The target is a DNA-binding MarR family transcriptional regulator from Actinomycetes.

Target sequence: MDETLSTASSLVRLTHLVHTLYAEVGRGCDLTTAQAQMLCSLGNRPTGMAELSATLGVERSSLTGLVDRAEHRGLVVRQPDAQDRRAVKVTLTAEGLDALHRFHDELTKKLEQLLTELPAKERDQFTRTLRRIVADAPAVFAD

Starting minibinder sequence: LEYFARMNRRERRRYLAWLRSLFRFFYRRSDGDDEGSPFIIALLALLVRVTRRIFEELDRRERAA

Here is the predicted structure of the unmutated complex.
Amino acid sequence: MDETLSTASSLVRLTHLVHTLYAEVGRGCDLTTAQAQMLCSLGNRPTGMAELSATLGVERSSLTGLVDRAEHRGLVVRQPDAQDRRAVKVTLTAEGLDALHRFHDELTKKLEQLLTELPAKERDQFTRTLRRIVADAPAVFAD
Amino acid sequence: LEYFARMNRRERRRYLAWLRSLFRFFYRRSDGDDEGSPFIIALLALLVRVTRRIFEELDRRERAA
């Protein structure tokens, strides 16, 4: 069935499926993909505009618009940076954190559903195999 | 699939940034104990690693051409 696909091609297809589920869950939570990504990046940590721009992979002009729209929706606020008054930090509001939690719960459900057709033993073995593969690549998070 | 190859450099940068942020999001919550899924964390770590390596190889090939 999948004999014509290399392992790398299968992983690329899986990455695309995850991206699709991310967008679907975002729509169900009334978040654009960009808004969801920004909320995920902020978490519980106030973040400066330069760092956020780099983390999201977007230009500052695009980020300004994204933050404006999220602030108008009450999801985030801008606060002056205590170390540099000309700089600002972006922070989740209580409503933004609630939206992020709903998004996380729904995305977790969708990702876990990818394995519901497998017996529990196979899911456990697959997870253990993945853990061994990534345990030998400690730099994933640092990038 | 070749749709990674169809992405320009800006699209690859944004895609990888998205995937990394998703990994970080689940990794951070595992400390908060919700028992997010060891499966999800391991899967996303693998996908970040593989996607980054593929993008590096595609960038290398495009410079050589």
């Amino acid at each position: 069935m999948d004999e014509t696909l290399s392992t790398a091609s299968s992983l690329v297809r899986l990455t695309h499926l995850v991206h699709t589920l991310y967008a679907e869950v975002g729509r169900g939570c009334d978040l654009t993909t960009a808004q969801a990504q920004m909320l995920c990046s902020l978490g519980n940590r106030p973040t400066g505009m330069a760092e956020l721009s780099a983390t999201l992979g977007v230009e500052r002009s695009s980020l300004t618009g994204l933050v404006d729209r999220a602030e108008h929706r009450g999801l985030v606020v801008r606060q002056p940076d205590a170390q540099d008054r000309r700089a600002v930090k972006v922070t989740l509001t209580a409503e933004g954190l609630d939206a992020l939690h709903r998004f996380h719960d729904e995305l977790t459900k969708k990702l876990e559903q990818l394995l519901t057709e497998l017996p529990a033993k196979e899911r456990d073995q697959f997870t253990r195999t993945l853990r061994r593969i990534v345990a030998d690549a400690p730099a994933v998070f640092a990038d | 699939l070749e749709y990674f190859a169809r992405m320009n450099r800006r699209e690859r940068r944004r895609y990888l940034a998205w995937l990394r942020s998703l990994f970080r999001f689940f990794y951070r919550r595992s400390d908060g104990d919700d028992e997010g899924s060891p499966f999800i964390i391991a899967l996303l770590a693998l996908l970040v690693r593989v996607t980054r390596r593929i993008f590096e190889e595609l960038d290398r090939r495009e410079r050589a051409a």

All structures and effects on binding are a prediction model's presumably sensible guesses, and none has been measured.

Predicted binding to the target after the swaps L1Y and V50S is reduced, so the starting design remains the parent sequence. At the binder's N-terminus, Y1 rests against target A8, where leucine only grazed S9 and V12. In helix 3, V50 lay against target L11, which serine hardly reaches. Putting a small polar group beside a leucine is a plausible cost, although the two swaps cannot be judged separately.

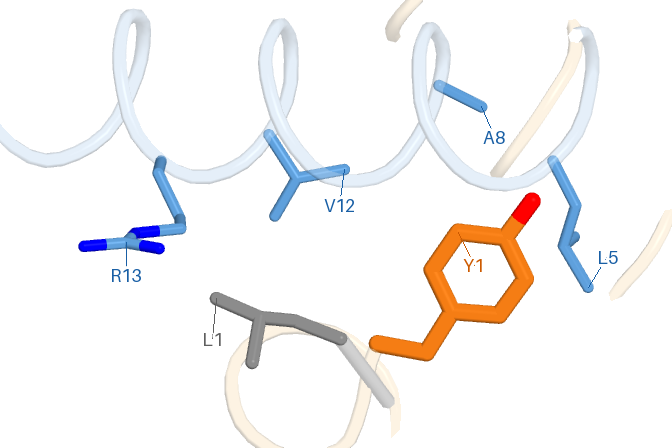
L1Y near target L5, A8, V12 and R13, with the old side chain gray, the new one orange and target residues blue. Dashes in these pictures mark polar contacts in a single prediction; the description keeps to bonds found in a majority of the models.

With S21Y and F39M installed, the mutant is expected to be a far inferior binder. In helix 2, Y21 gains a hydrogen bond to target Y22 and leans on Q37 and C40, while binder W18 loses its contact with Q37. In helix 3, F39 sat among target L115, F126, T127 and L130; methionine keeps L115 but otherwise turns to R123. Losing the ring from this largely hydrophobic patch may outweigh anything the tyrosine adds.

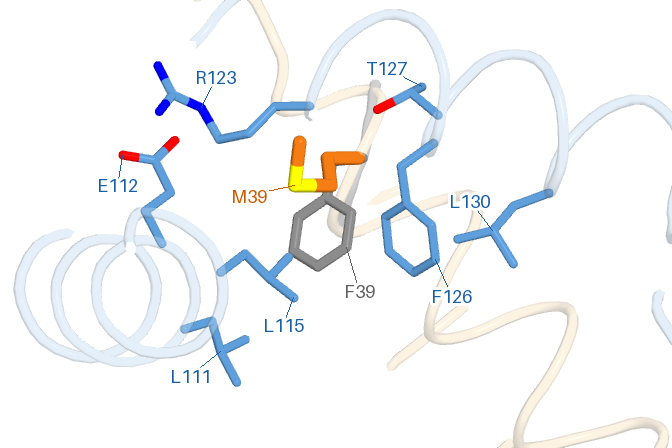
F39M beside target L115, R123, F126, T127 and L130.

The model suggests that F26H and T51H leave affinity for the target much lower than before. F26, in binder helix 2, nestled against target H104, L107 and L111, whereas the smaller, more polar histidine only skims that area. H51 in helix 3 gains contacts with target V12 and T15. The likelier culprit is the loss of hydrophobic contact at position 26, though H51 could share the blame.

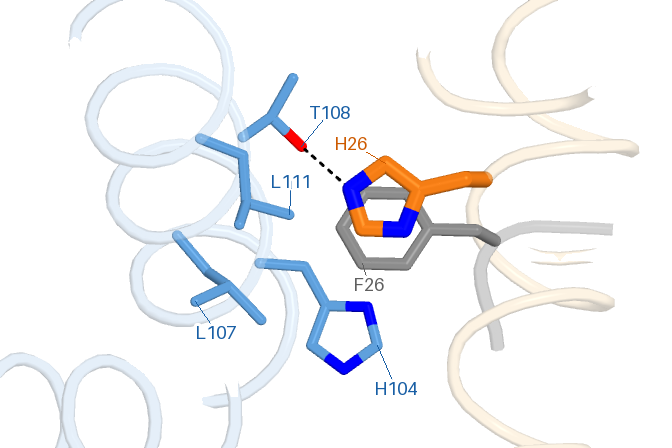
F26H beside target H104, L107, T108 and L111.

Modelled binding after W18M and R29H, both in helix 2, is sharply reduced. Methionine retains the tryptophan's contacts with target H19, Y22 and Q37 but misses V18. R29 lay along target H104 and hydrogen-bonded to it, while H29 finds no lasting partner. Binder L22 and L47 pick up hydrophobic contacts, but F26 loses target L111. Either swap, or the rearrangement around them, could be responsible.

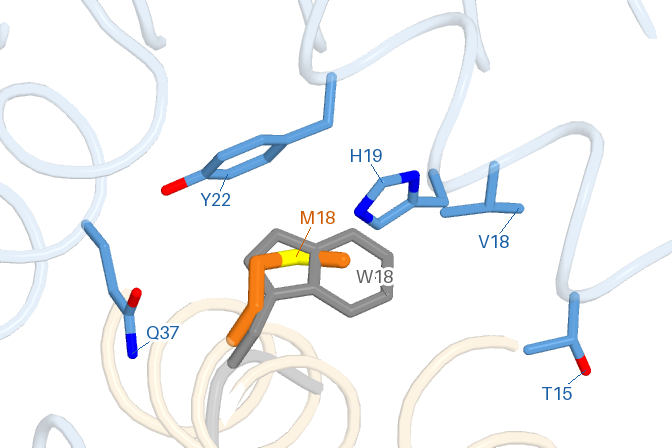
W18M beside target V18, H19, Y22 and Q37.

Carrying L1Y and R14E, the mutant is predicted to be a much poorer binder. This time Y1 only brushes target A8 and V12. R14 in helix 2 rested on the target loop at G57 and V58; glutamate largely lets go, although binder R13 gains a hydrogen bond to the G57 backbone. The loop continues with E59, so charge repulsion is one possible explanation.

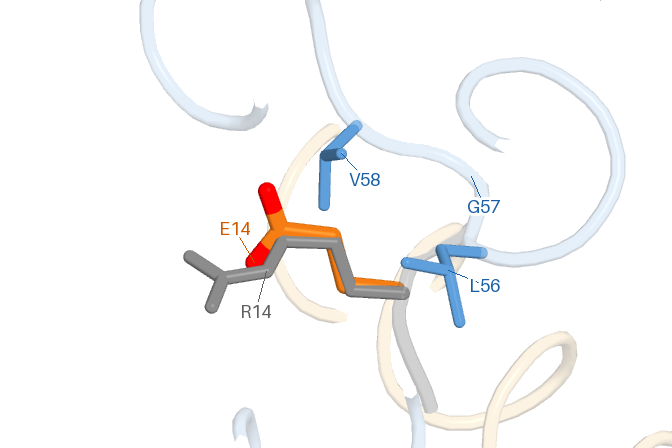
R14E beside target L56, G57 and V58.

The model suggests that Y3P and R29F leave affinity higher than before, and this mutant becomes the parent sequence. Proline in helix 1 gives up the tyrosine's contacts with target V12 and H16. F29 sacrifices the hydrogen bond to target H104 but lies against both H101 and H104, and nearby binder F25 now reaches target F103. An aromatic ring may suit these histidines, but proline is often comfortable near the start of a helix, so neither swap earns sole credit.

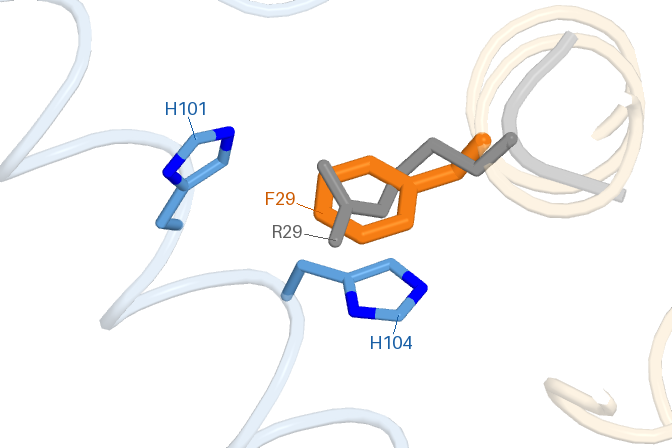
R29F beside target H101 and H104.

Predicted binding after F4L and Y15F is essentially unchanged, and the parent sequence stays. L4 in helix 1 meets target V12 as phenylalanine did, and F15 in helix 2 keeps the tyrosine's contacts with target T15 and H19. Both swaps are conservative, which probably explains why they are tolerated despite some shifts elsewhere.

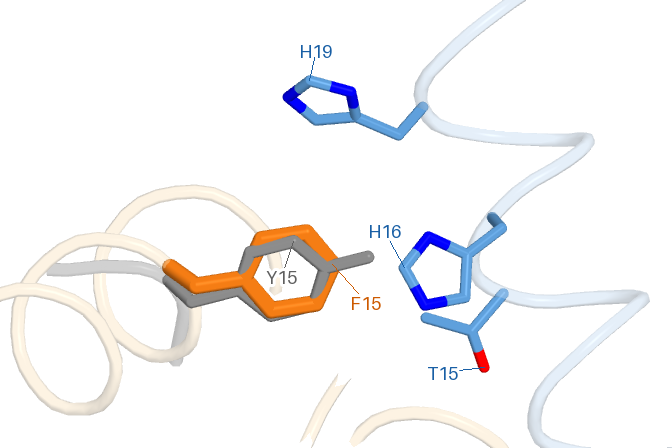
Y15F beside target T15, H16 and H19.

With R24Y and A42W installed, the mutant is expected to be an inferior binder. Position 24 in helix 2 makes only glancing contact before and after. In helix 3, tryptophan extends the alanine's contact with target L130 to R131 and V134, but binder S37 loses its hydrogen bond to target E112. The bulky ring may disturb how the helix and its preceding loop sit: more contact need not mean a better fit.

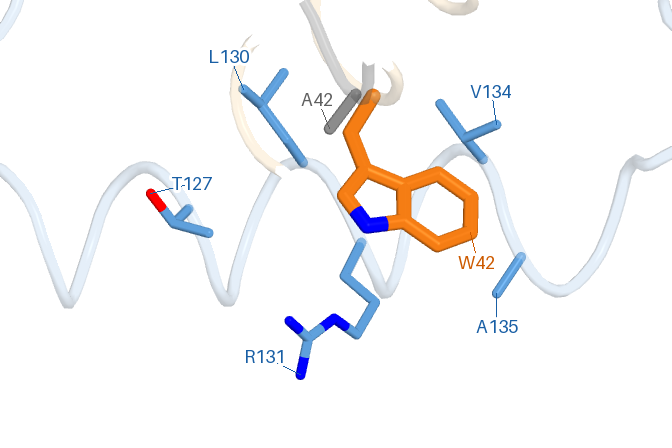
A42W beside target L130, R131 and V134.

According to the model, W18L and F25S leave affinity lower than before. L18 keeps target H19 and Y22 but loses V18 and Q37. F25 spanned target C40, L100, F103 and H104, whereas serine retains C40 and hydrogen-bonds to H104. New polar links, including a salt bridge from binder R20 to target D143, apparently fail to make up for removing two large rings from helix 2.

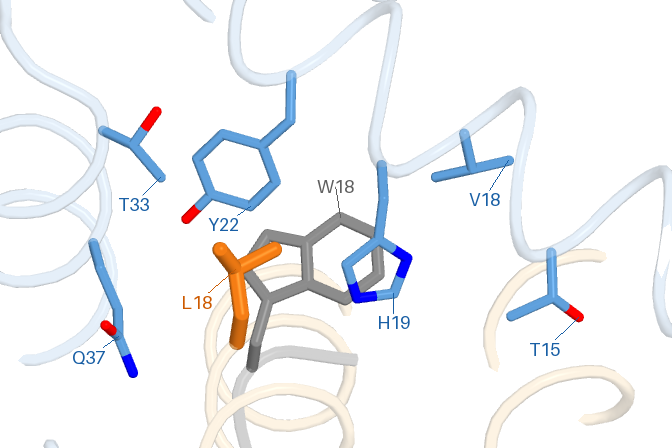
W18L beside target V18, H19, Y22 and Q37.

Computed binding after F4L and F29L is about the same, so neither swap is kept. L4 again preserves the contact with target V12. L29 stays against target H104 but no longer reaches H101, and binder F25 loses target F103. The contacts that arrived with F29 therefore look dispensable.

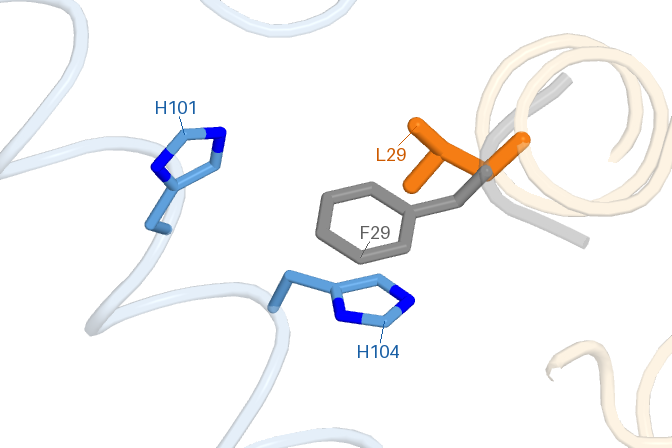
F29L beside target H101 and H104.

With F29S and D34N in place, the mutant is predicted to be an equivalent binder, and the parent sequence is retained. Even serine maintains contact with target H104, though H101 is lost. Binder position 34 lies in a loop and has no stable contact as either residue. Position 29 thus seems not to need a ring, and the earlier gain may have come from removing arginine or from Y3P.

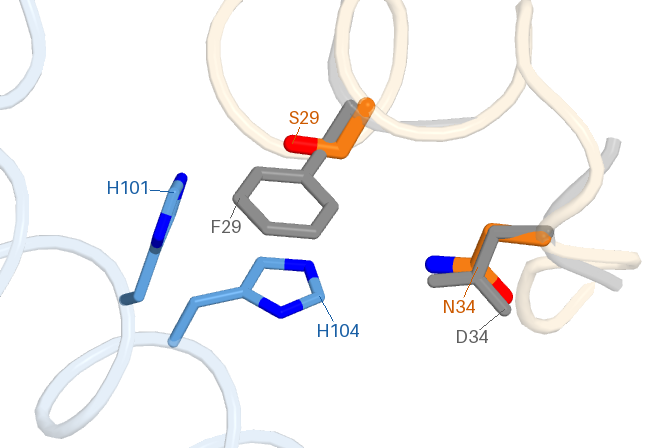
F29S and D34N, shown with target H101 and H104.

The model suggests that L19V and V50L leave affinity below that of the parent sequence. In helix 2, V19 loses the leucine's faint contact with target T15, while L50 meets target L11 just as valine did. Other binder residues even gain contacts, so the contact changes do not readily explain the decline. Valine's lower helix propensity at position 19 might contribute.

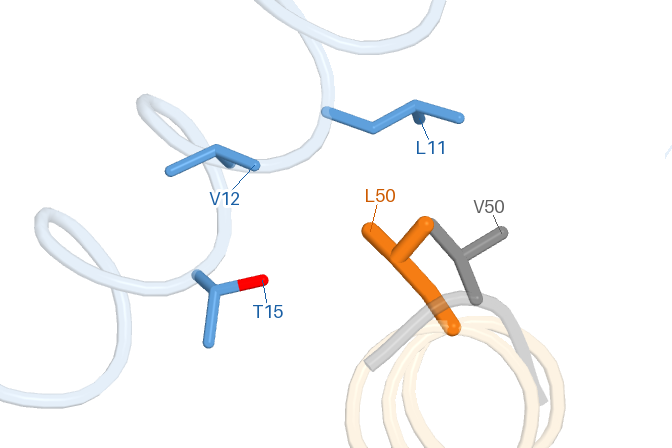
V50L beside target L11, V12 and T15.

Predicted binding after F26G and F39Y is greatly reduced. The model cannot place this mutant reliably on the target, so there are no new contacts to interpret. In the parent sequence, F26 covers target H104, L107, T108 and L111, and F39 meets L115 and T127. Glycine removes a side chain and tends to destabilize helices, while tyrosine brings a hydroxyl to a mostly nonpolar patch. Either could be damaging.

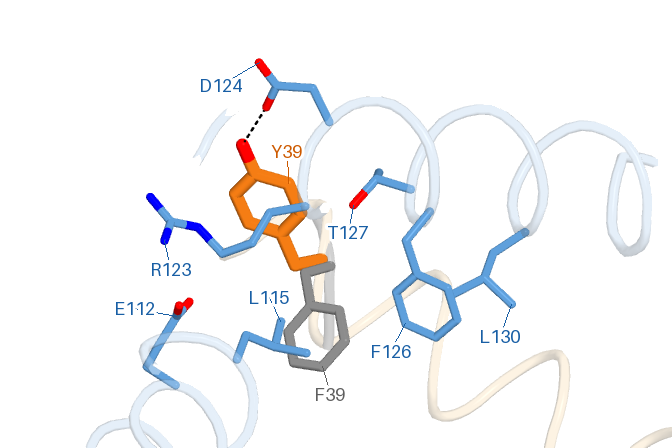
F39Y, shown with target L115, F126, T127 and L130.

With L1H and F23Y installed, the mutant is expected to be a superior binder, and it becomes the parent sequence. H1 only grazes target A8 and V12. In helix 2, Y23 keeps the phenylalanine's contact with target F141 and adds V140. Elsewhere, binder Y15 gains a hydrogen bond to target H16, and binder I40 meets target E112. Tyrosine may fit better against the target's C-terminal end, though its effect is not isolated from that of L1H.

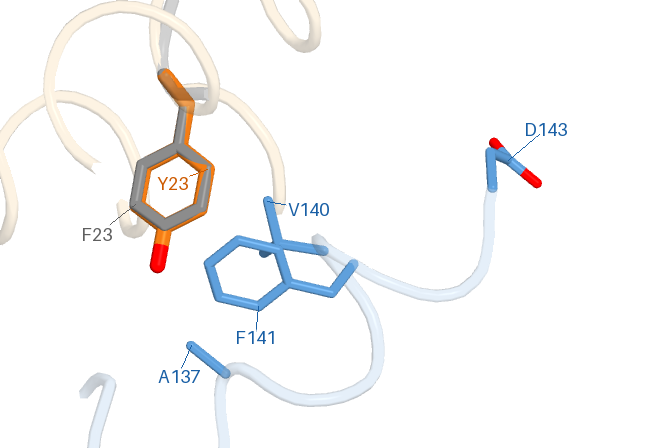
F23Y beside target A137, V140, F141 and D143.

The model indicates that Y15S and Y27Q leave affinity lower than before. Serine loses the tyrosine's contacts with target T15 and H19 along with its hydrogen bond to H16. Binder position 27, also in helix 2, has no steady partner before or after. The salt bridge from binder R49 to target D136 disappears too, but the missing ring at position 15 is the most direct explanation.

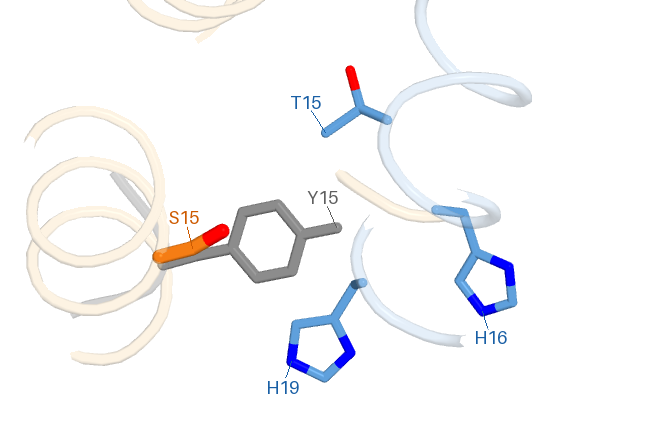
Y15S beside target T15, H16 and H19.

Modelled binding after S21N and T51N is roughly unchanged, and the swaps are not carried forward. Both original side chains scarcely reached the target. N21 now hydrogen-bonds to the backbone of target T55, and N51 to target T15, while binder Y15 loses its bond to target H16. New hydrogen bonds replace ones made with water, which may be why they bring no net benefit.

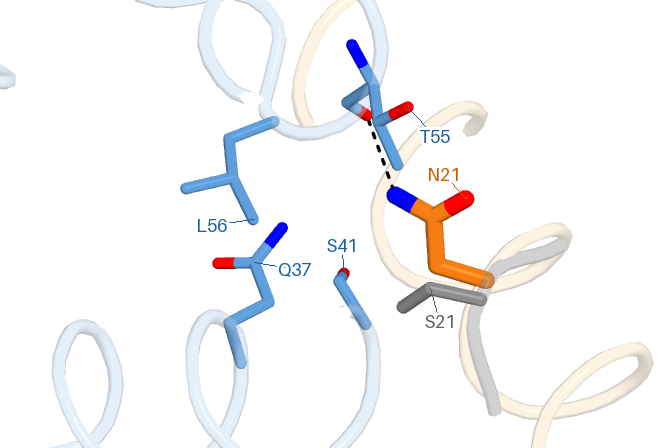
S21N beside target Q37, S41, T55 and L56.

Carrying Y15F and T51N, the mutant is predicted to be a comparable binder, so the parent sequence stands. F15 still lies against target T15 and H19 but has no hydroxyl to offer H16. N51 again hydrogen-bonds to target T15. Set beside the serine mutant, this suggests that the ring at position 15 matters more than its hydroxyl.

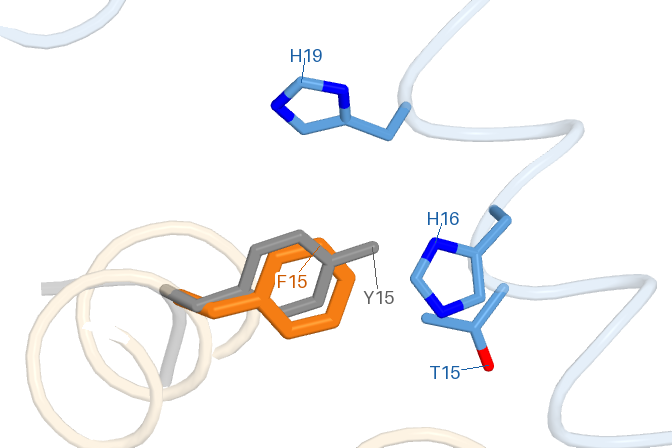
Y15F beside target T15, H16 and H19.

The model suggests that Y15F and R49K leave affinity about where it was, and the parent sequence is kept. F15 behaves as before. In helix 3, lysine preserves the arginine's salt bridge with target D136 but drops its hydrogen bond to the backbone of I133. A long, positively charged side chain appears to be enough here.

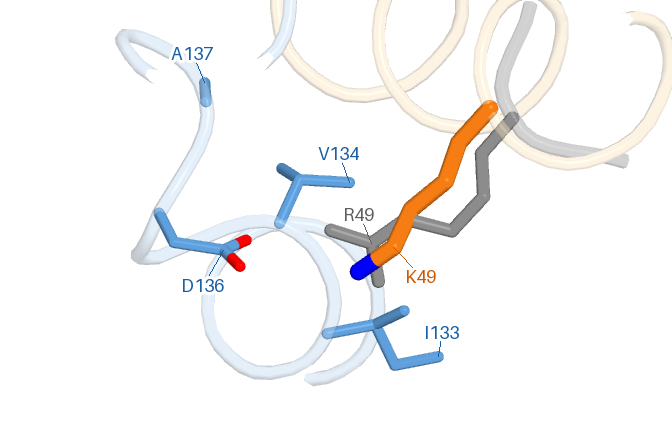
R49K beside target I133, V134, D136 and A137.

Predicted binding after R49T and V50A is reduced. Threonine loses both the salt bridge with target D136 and the hydrogen bond to I133, and merely brushes F141. A50 still touches target L11, while binder Y15 and A42 lose their links to target H16 and R131, respectively. Since lysine was tolerated, the lost charge is a reasonable suspect, but every mutant that replaces V50 has also fared worse.

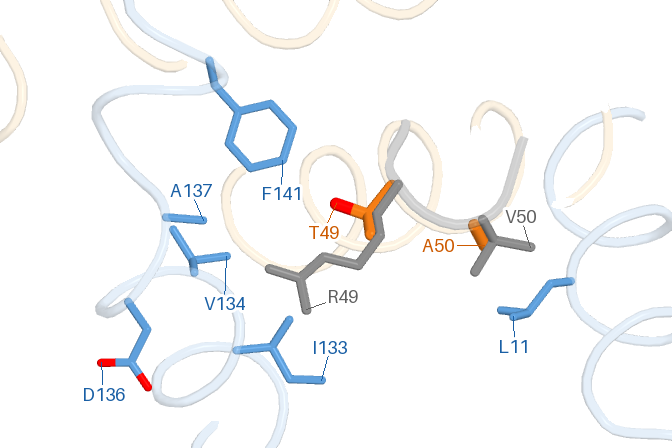
R49T and V50A, shown with target L11, I133, D136 and F141.

The best design overall carries L1H, Y3P, F23Y and R29F. It is predicted to bind better than the starting design, and its interface is modelled with confidence.

Final sequence: HEPFARMNRRERRRYLAWLRSLYRFFYRFSDGDDEGSPFIIALLALLVRVTRRIFEELDRRERAA

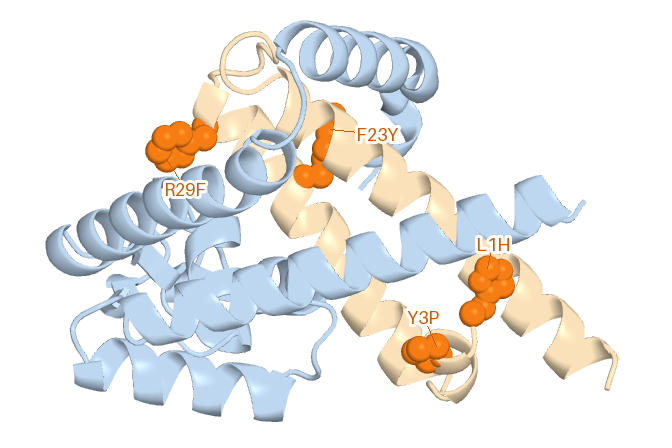
The whole final complex, with the target pale blue, the binder pale orange and the side chains that differ from the start as orange spheres.

The predictions favor a binder that presents a broad aromatic and hydrophobic face from helices 2 and 3, although swaps always came in pairs and each positional preference is an inference. The interface appears to rest on binder W18 against target V18, H19, Y22 and Q37; F25 against target C40, L100, F103 and H104; F26 against target H104, L107 and L111; and F39 against target L115, F126, T127 and L130.

Around that core, the predictions favor tyrosine or phenylalanine at binder position 15, tyrosine at 23 beside target V140 and F141, arginine or lysine at 49 opposite target D136, and valine at 50 against target L11. Position 29 accepts phenylalanine, leucine or serine, and position 4 accepts phenylalanine or leucine. Added hydrogen bonds from asparagine at 21 and 51 bring no evident gain. The changes to avoid, on these predictions, are making the core aromatics smaller or more polar, removing the ring at 15 or the positive charge at 49, putting a negative charge at 14, and crowding position 42 with a bulky side chain.